Researcher: The target is a cystatin domain-containing protein from Dreissena polymorpha.

Target sequence: MASPQSIPGGWTKRDPNDKTIVELAKKAAQQMWPDRVFERVVDAYSQVVDGTNYRIDILLSKTKNDRVHVKYEVHILEPLPAQ

Starting minibinder: DEPMIVFAVVVDDDDDDDDDDDDDEDYRAFLRSIEQFFDFLARRFRQRGLSRRTKRYYYNFFRQYLFFGERRLGMDRREVRRLLRRLRRLLRRQ

Co-folded model of the target and the binder:
């Protein structure tokens, strides 16, 4: 069980199928393109900066079963939870 | 339930001759992301200050993001300059 090593401020490759990554990507897609269909995560990276920044490449389509996909790179700034 | 802050960059668009509505939707999404970014910074400032390194990171990232918006999404250069001034003011206040 080797964890990817990262330096604070460095980017760590994430599993595109990781449930946390997929959930963030779906939420981001719904916020940015509420009328599009989320297809999948293509690639993902995270960075620890007083909270977590994510860089996630996603595929969306205009309608369900559409063969035409548009690839977007979303950056997500997840703040620390409020206490 | 806490709002997630999202920036978007179009990486690969294979249907560029399809419909002008796609460009409008991408531009609207881009504008939403800008306001979410400012809301995020205001929250971080209220919770705690930002280091010089973090401020430089967010300024450079946002500047590149706005230049993308100008080049690919047609954002007016005057608006880009206005938003960068707004960001500089916000970051100075801490």
């Amino acid at each position: 069980m080797a964890s990817p090593q990262s330096i604070p401020g460095g980017w760590t490759k994430r599993d595109p199928n990781d449930k946390t990554i997929v959930e963030l990507a779906k939420k981001a897609a719904q916020q940015m393109w509420p009328d599009r269909v989320f297809e999948r995560v293509v690639d993902a990276y995270s960075q620890v900066v007083d909270g977590t920044n994510y860089r996630i490449d996603i595929l969306l389509s205009k309608t369900k079963n559409d063969r035409v996909h548009v690839k977007y790179e979303v950056h997500i700034l997840e703040p620390l939870p409020a206490q | 339930d806490e709002p997630m802050i999202v920036f978007a960059v179009v990486v690969d668009d294979d249907d560029d001759d399809d419909d002008d509505d796609d460009d409008d939707e991408d531009y609207r999404a881009f504008l939403r992301s800008i306001e979410q970014f400012f809301d995020f910074l205001a929250r971080r400032f209220r919770q705690r200050g930002l280091s010089r390194r973090t401020k430089r990171y967010y300024y450079n990232f946002f500047r590149q993001y706005l230049f993308f918006g100008e080049r690919r999404l047609g954002m007016d250069r005057r608006e880009v300059r206005r938003l960068l001034r707004r960001l500089r003011r916000l970051l100075r206040r801490q």

Modeller: All the structures and effects on binding here are computed, not measured.

Researcher: The first round is Y65W, in the binder's second helix, where tyrosine only grazes the target's M32. What happens?

Modeller: Predicted affinity is higher, and this becomes the parent. W65 rests against the target's H75, which its broader ring probably covers better, although binder F7 loses contact with target L77.

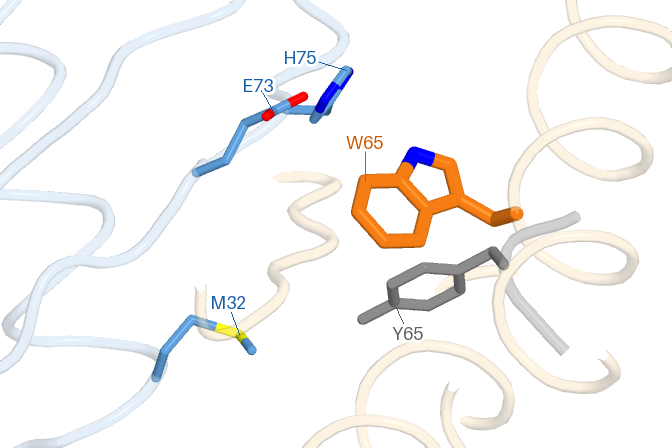
Y65W near target M32, E73 and H75, with the old side chain gray, the new one orange and target residues blue. Each close-up shows one of several predicted models, with close polar atoms joined by dashes; the text goes by what most predictions agree on, which may be fewer bonds.

Researcher: Next are M4H and F7N. M4, in the binder's opening loop, touches target K27 and I76, and its backbone hydrogen-bonds to Q31. Binder F7 pairs its backbone with target H75.

Modeller: The design ranks far worse, so the parent stays. No reliable binding arrangement emerges, leaving the cause unclear, though both mutations replace hydrophobic side chains with polar ones.

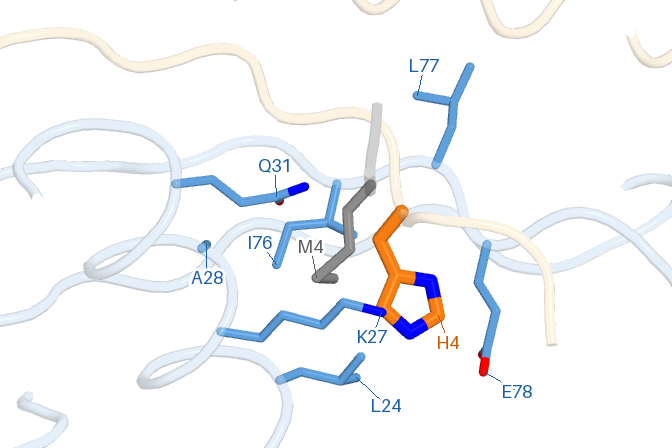
M4H, with target K27, A28, Q31 and I76.

Researcher: What about V10P, D24E and Q36N? V10, on the binder's strand, lies against target Y72. In the first helix, D24 has no lasting contact and Q36 hydrogen-bonds to target Q31.

Modeller: The modelled interface improves, and all three carry forward. P10 still meets Y72, E24 stays free, and N36 only brushes Q31. These contacts don't explain the gain.

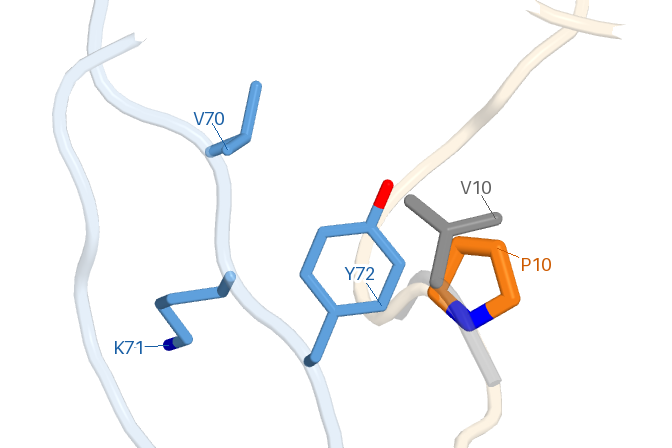
V10P, with target V70, K71 and Y72.

Researcher: Now V11A and Y57Q. V11, just past the strand, bonds to the target's K71 backbone and touches K71, Y72 and E73. Y57, in the second helix, touches target V49 and L77 and hydrogen-bonds to N53.

Modeller: This pair is predicted to bind better and becomes the parent. A11 keeps its bond and contact with K71, and Q57 still touches L77. Bulk seems dispensable at these sites, but neither mutation can take the credit alone.

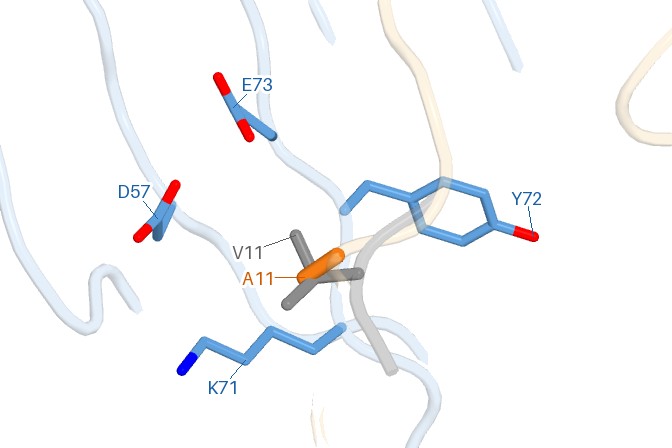
V11A, with target K71, Y72 and E73.

Researcher: And D1L, I5V and V9T? D1 forms a salt bridge with target K27. On the strand, I5 and V9 touch target L77 and E73 respectively and pair with their backbones.

Modeller: Predicted affinity is much lower, so they are dropped. The backbone pairing survives, but L1 loses the salt bridge, T9 no longer packs against E73, and binder R53 loses its bridge to target D50. Any of these could contribute.

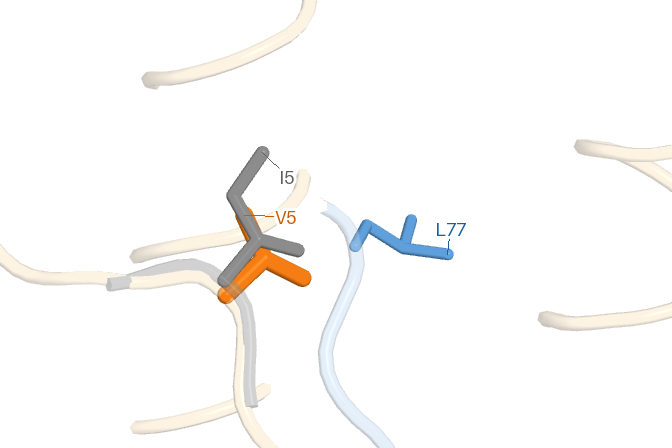
I5V, with target L77.

Researcher: Then M4Q, R53Q and F68Y. In this parent, M4 lies against target K27, A28 and I76. In the second helix, R53 bridges to target D50 and F68 rests on H75.

Modeller: The modelled interface deteriorates sharply, and the parent stands. Q4 hydrogen-bonds to the A28 backbone but leaves I76, Q53 hardly reaches D50, and both Y68 and binder F61 loosen from H75. The new bond probably cannot repay the lost packing and charge pairing.

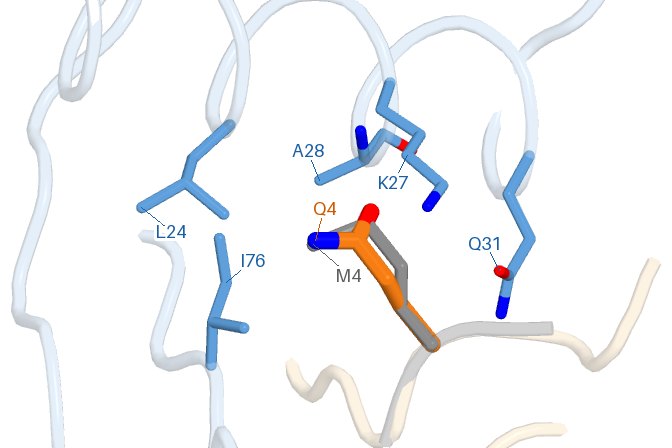
M4Q, with target K27, A28, Q31 and I76.

Researcher: How do D26F, R53N and R72A fare? D26, in the first helix, bridges to target R36 and hydrogen-bonds to Y72. Binder R53 and R72 bridge to target D50 and E73.

Modeller: They are expected to reduce affinity greatly and aren't kept. F26 still touches target Y72, but none of the replacements can form a salt bridge, which plausibly accounts for the drop.

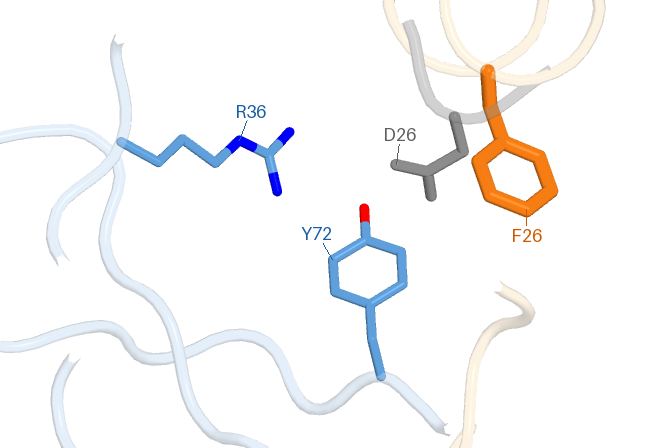
D26F, with target R36 and Y72.

Researcher: Take M4D, R32D and F68M. M4 and F68 sit as before, and R32, in the binder's first helix, hydrogen-bonds to the target's M32 backbone.

Modeller: This ranks far below the parent, which remains. D4 gains a salt bridge with target K27 but sits near the like-charged E78. D32 loses its bond and M68 leaves H75, so repulsion and lost contacts may both matter.

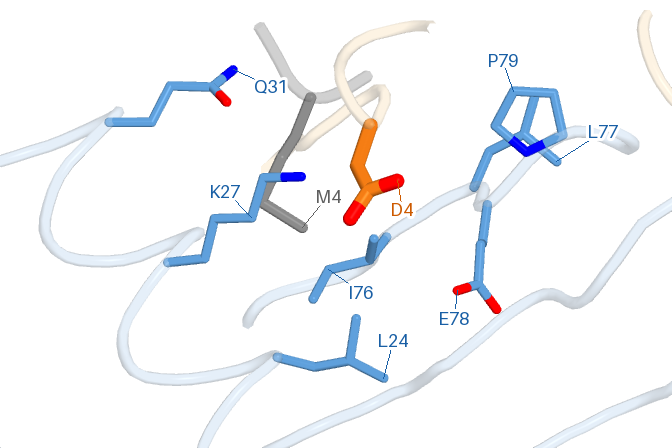
M4D, with target K27, I76 and E78.

Researcher: What of I5Y, F7D and P10Q, all along the strand? I5 and F7 pack against target L77 and H75, while P10 now only skims K71 and Y72.

Modeller: Binding is predicted to be far worse, and the set is discarded. Q10 touches target V70 and Y72, while Y5 and D7 keep their backbone bonds but lose their packing. Aspartate may be costly here, since it is hard to bury and poorly suited to strands.

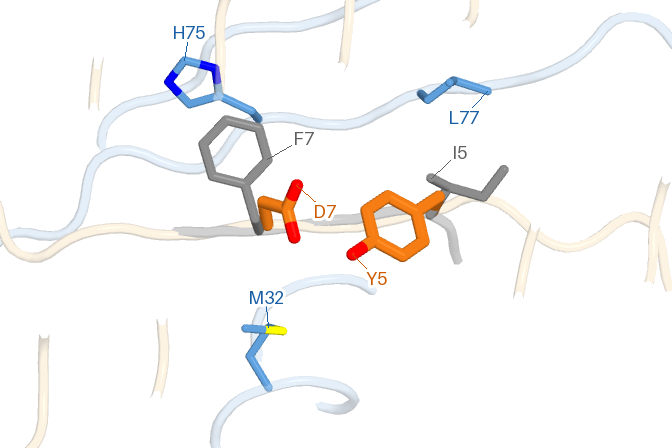
F7D and I5Y, with target M32, H75 and L77.

Researcher: Next, E25D and F68Y. E25, in the first helix, bridges to target R36 and K62, and F68 lies on H75.

Modeller: Predicted affinity falls steeply, so the parent holds. Neither new residue keeps a stable contact. Aspartate may be too short, and tyrosine's hydroxyl may fit poorly, but their effects can't be separated.

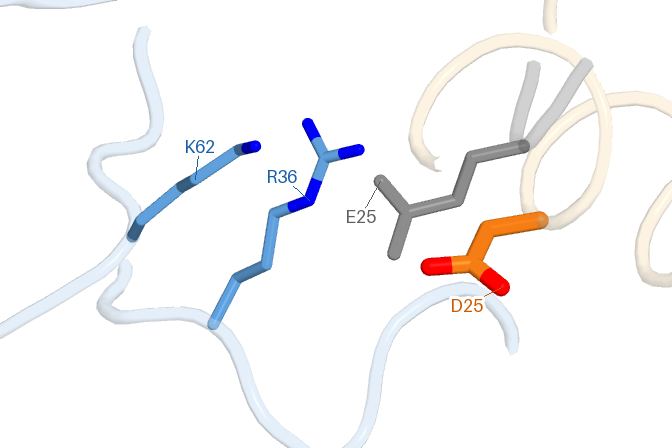
E25D, with target R36 and K62.

Researcher: What does M4F do alone, at the methionine lying against target K27, A28 and I76?

Modeller: It ranks far worse and is dropped. F4 touches the same residues and keeps the backbone bond to Q31, so the contacts don't explain it. Perhaps a flexible, unbranched hydrophobic chain fits where a rigid ring cannot.

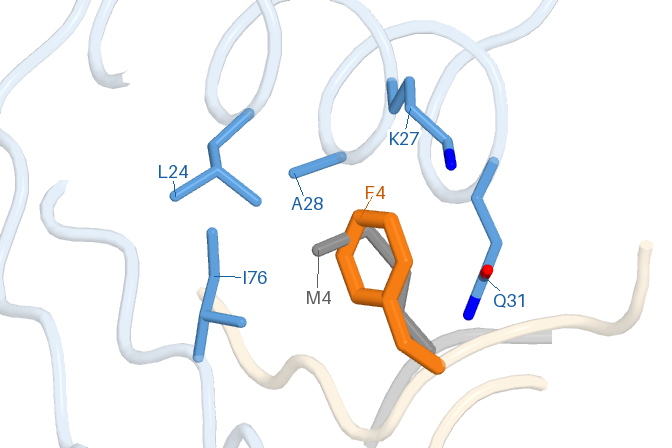
M4F, with target K27, A28, Q31 and I76.

Researcher: Now P10S and Q57I. P10 skims target K71 and Y72, and Q57 touches L77.

Modeller: The pair is predicted to bind worse, leaving the parent in place. S10 touches Y72, and I57 moves from L77 to target V49 and D50. Losing proline's rigidity or placing a hydrophobic group beside an acid might be responsible.

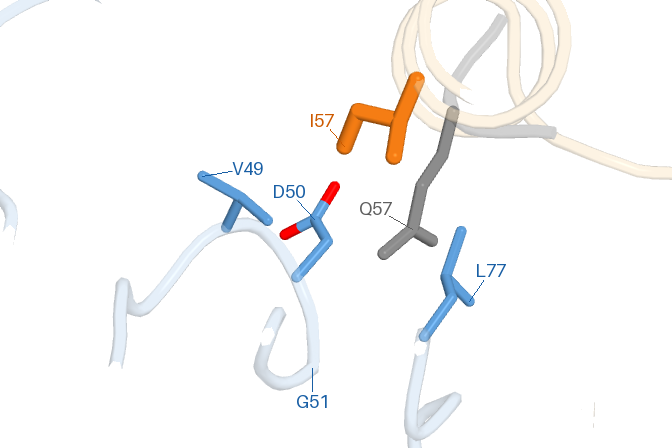
Q57I, with target V49, D50 and L77.

Researcher: And R32L with Q57M, at the residues contacting the target's M32 backbone and L77?

Modeller: The modelled interface deteriorates, so neither is kept. L32 loses the hydrogen bond, and M57 shifts to target V49. Both hydrophobic replacements for Q57 leave L77, which may matter, though each comes with another mutation.

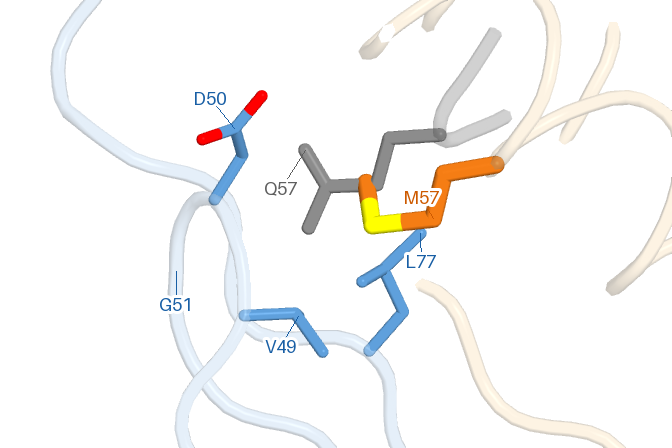
Q57M, with target V49, D50 and L77.

Researcher: Consider M4A, I5A and F68A. The old side chains touch the target at K27, A28 and I76, at L77, and at H75, respectively.

Modeller: These are expected to reduce affinity sharply, and the parent stays. A5 still touches L77, but A4 meets only target E78 and A68 has no lasting partner. Lost packing at positions 4 and 68 is the likelier cause.

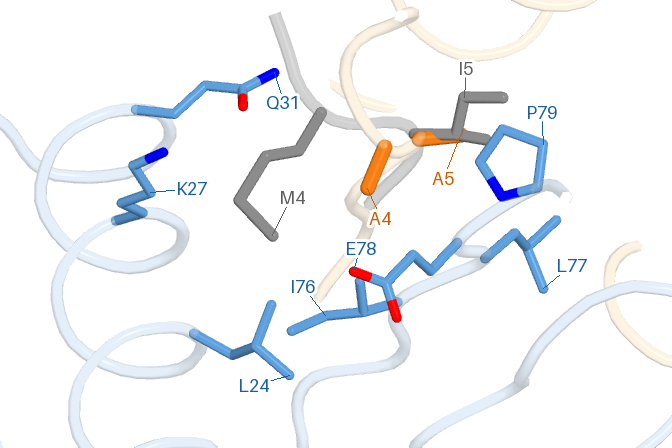
M4A and I5A, with target K27, I76, L77 and E78.

Researcher: What about I5A, F7M and A29M? I5 and F7 pack against target L77 and H75, and A29, in the first helix, barely reaches target M32 and W33.

Modeller: Together they are expected to enhance affinity, giving a new parent. The binder shifts: M29 settles against target W33 and Y72, and binder E2 reaches P79 and A82. A5 and M7 keep only their backbone bonds, while binder E25 loses its bridge to target R36 and D26 its hydrogen bond to Y72. Methionine against aromatic rings is a plausible gain, but its effect isn't isolated.

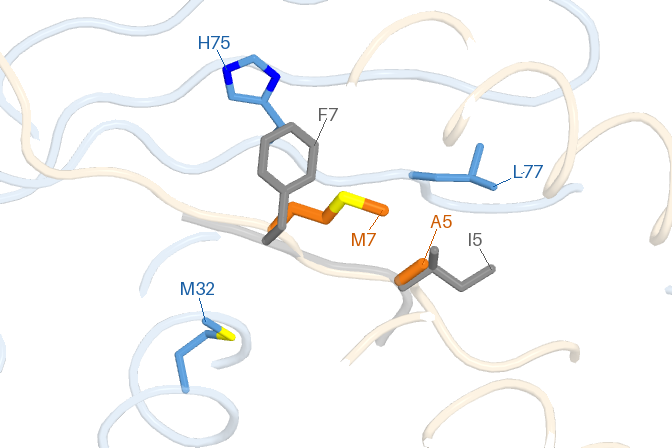
F7M and I5A, with target M32, H75 and L77.

Researcher: Then R56K, in the second helix, where arginine now bridges to target D50?

Modeller: Predicted affinity is essentially unchanged, and the parent keeps R56. K56 makes no lasting contact, so that particular bridge appears dispensable.

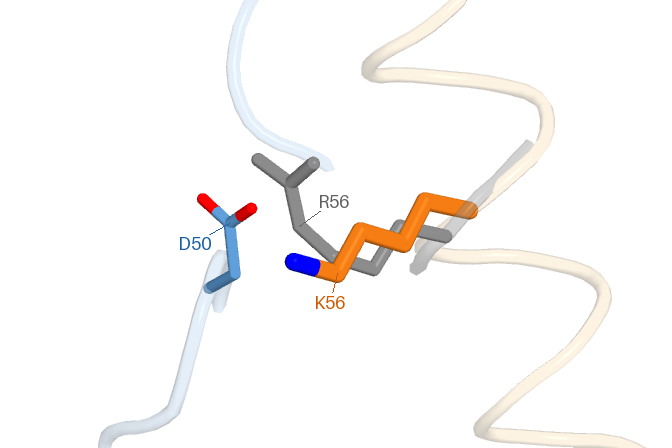
R56K, with target D50.

Researcher: Next are E2D, S51I and R53H. E2 touches target P79 and A82. S51, just before the second helix, grazes A82, and R53 now lies against target L80.

Modeller: The design ranks far worse and is set aside. None of the new residues holds on to the target. The long glutamate and arginine side chains may be needed to reach this loop.

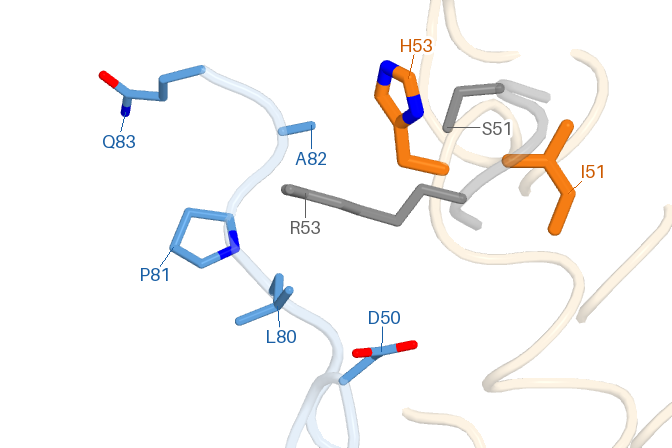
R53H and S51I, with target L80, P81 and A82.

Researcher: How about V6T, on the strand, where valine faces A28 and M32 of the target's helix?

Modeller: Predicted affinity is much lower, so valine stays. T6 touches the same residues, though neighbouring contacts rearrange. Threonine has nearly valine's shape, so the likely cost is burying a hydroxyl against a nonpolar surface.

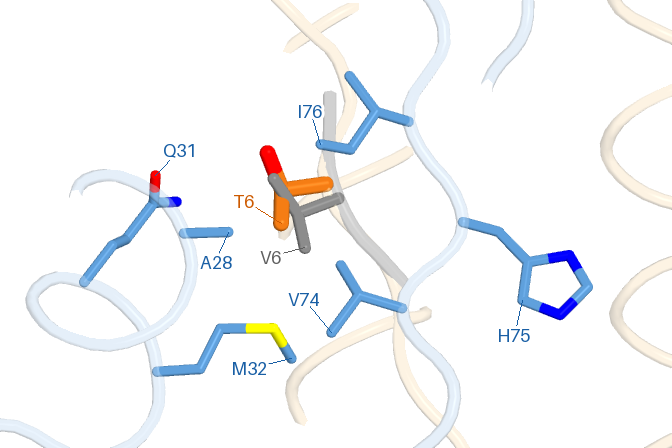
V6T, with target A28 and M32.

Researcher: And R56L, at the arginine that bridges to target D50?

Modeller: It is predicted to bind worse and isn't kept. L56 has no stable contact, but neither does the tolerated lysine. Positive charge near D50, or simply a polar surface, may matter more than a fixed bridge.

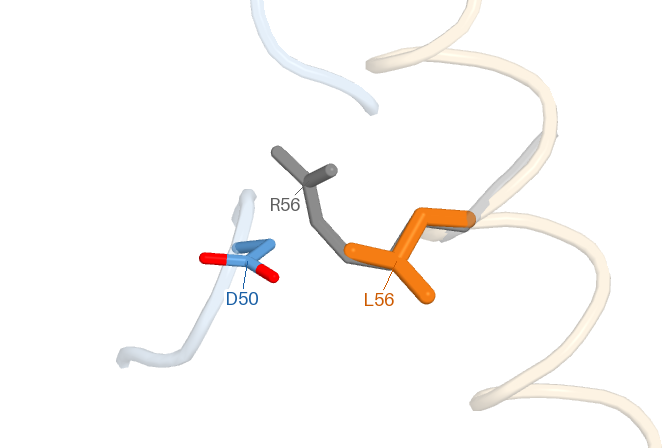
R56L, with target D50.

Researcher: Which design is best overall?

Modeller: The parent carrying I5A, F7M, V10P, V11A, D24E, A29M, Q36N, Y57Q and Y65W. It ranks far better than the start, with a confidently predicted interface.

Final sequence: DEPMAVMAVPADDDDDDDDDDDDEEDYRMFLRSIENFFDFLARRFRQRGLSRRTKRQYYNFFRQWLFFGERRLGMDRREVRRLLRRLRRLLRRQ

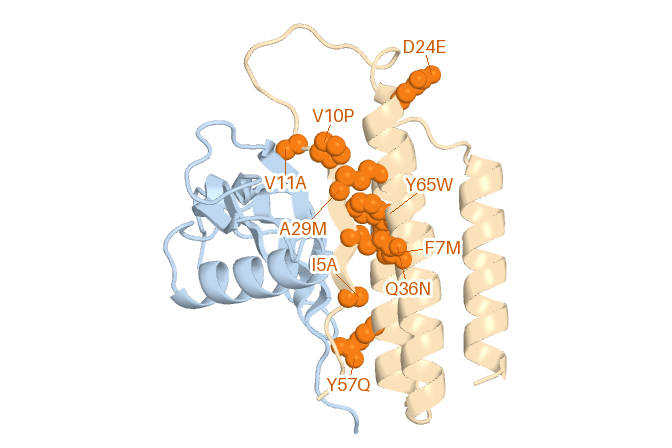
The final complex, with the target pale blue, the binder pale orange and side chains that differ from the start as orange spheres.

Researcher: What does this target want from a binder?

Modeller: The predictions favor backbone pairing of binder positions 5, 7, 9 and 11 with target L77, H75, E73 and K71, where alanine can suffice at 5 and 11. Beside that, they favor hydrophobic packing: M4 against target K27, A28 and I76, V6 against A28 and M32, and probably M29 against W33 and Y72. The second helix covers the target's strand with aromatics, Y58 on L77 and F61, W65 and F68 around H75.

At the edges, they favor long polar or charged side chains: arginine or lysine at 56 near target D50 and, less certainly, E2, R53 and Q57 along the target's P79 to A82 loop and R72 at E73.

The clearest things to avoid are a hydroxyl at 6, phenylalanine at 4 and leucine at 56. On weaker evidence from combined mutations, the predictions also disfavor polar or tiny residues at 4, asparagine or aspartate at 7, and replacing R53, Q57 or F68.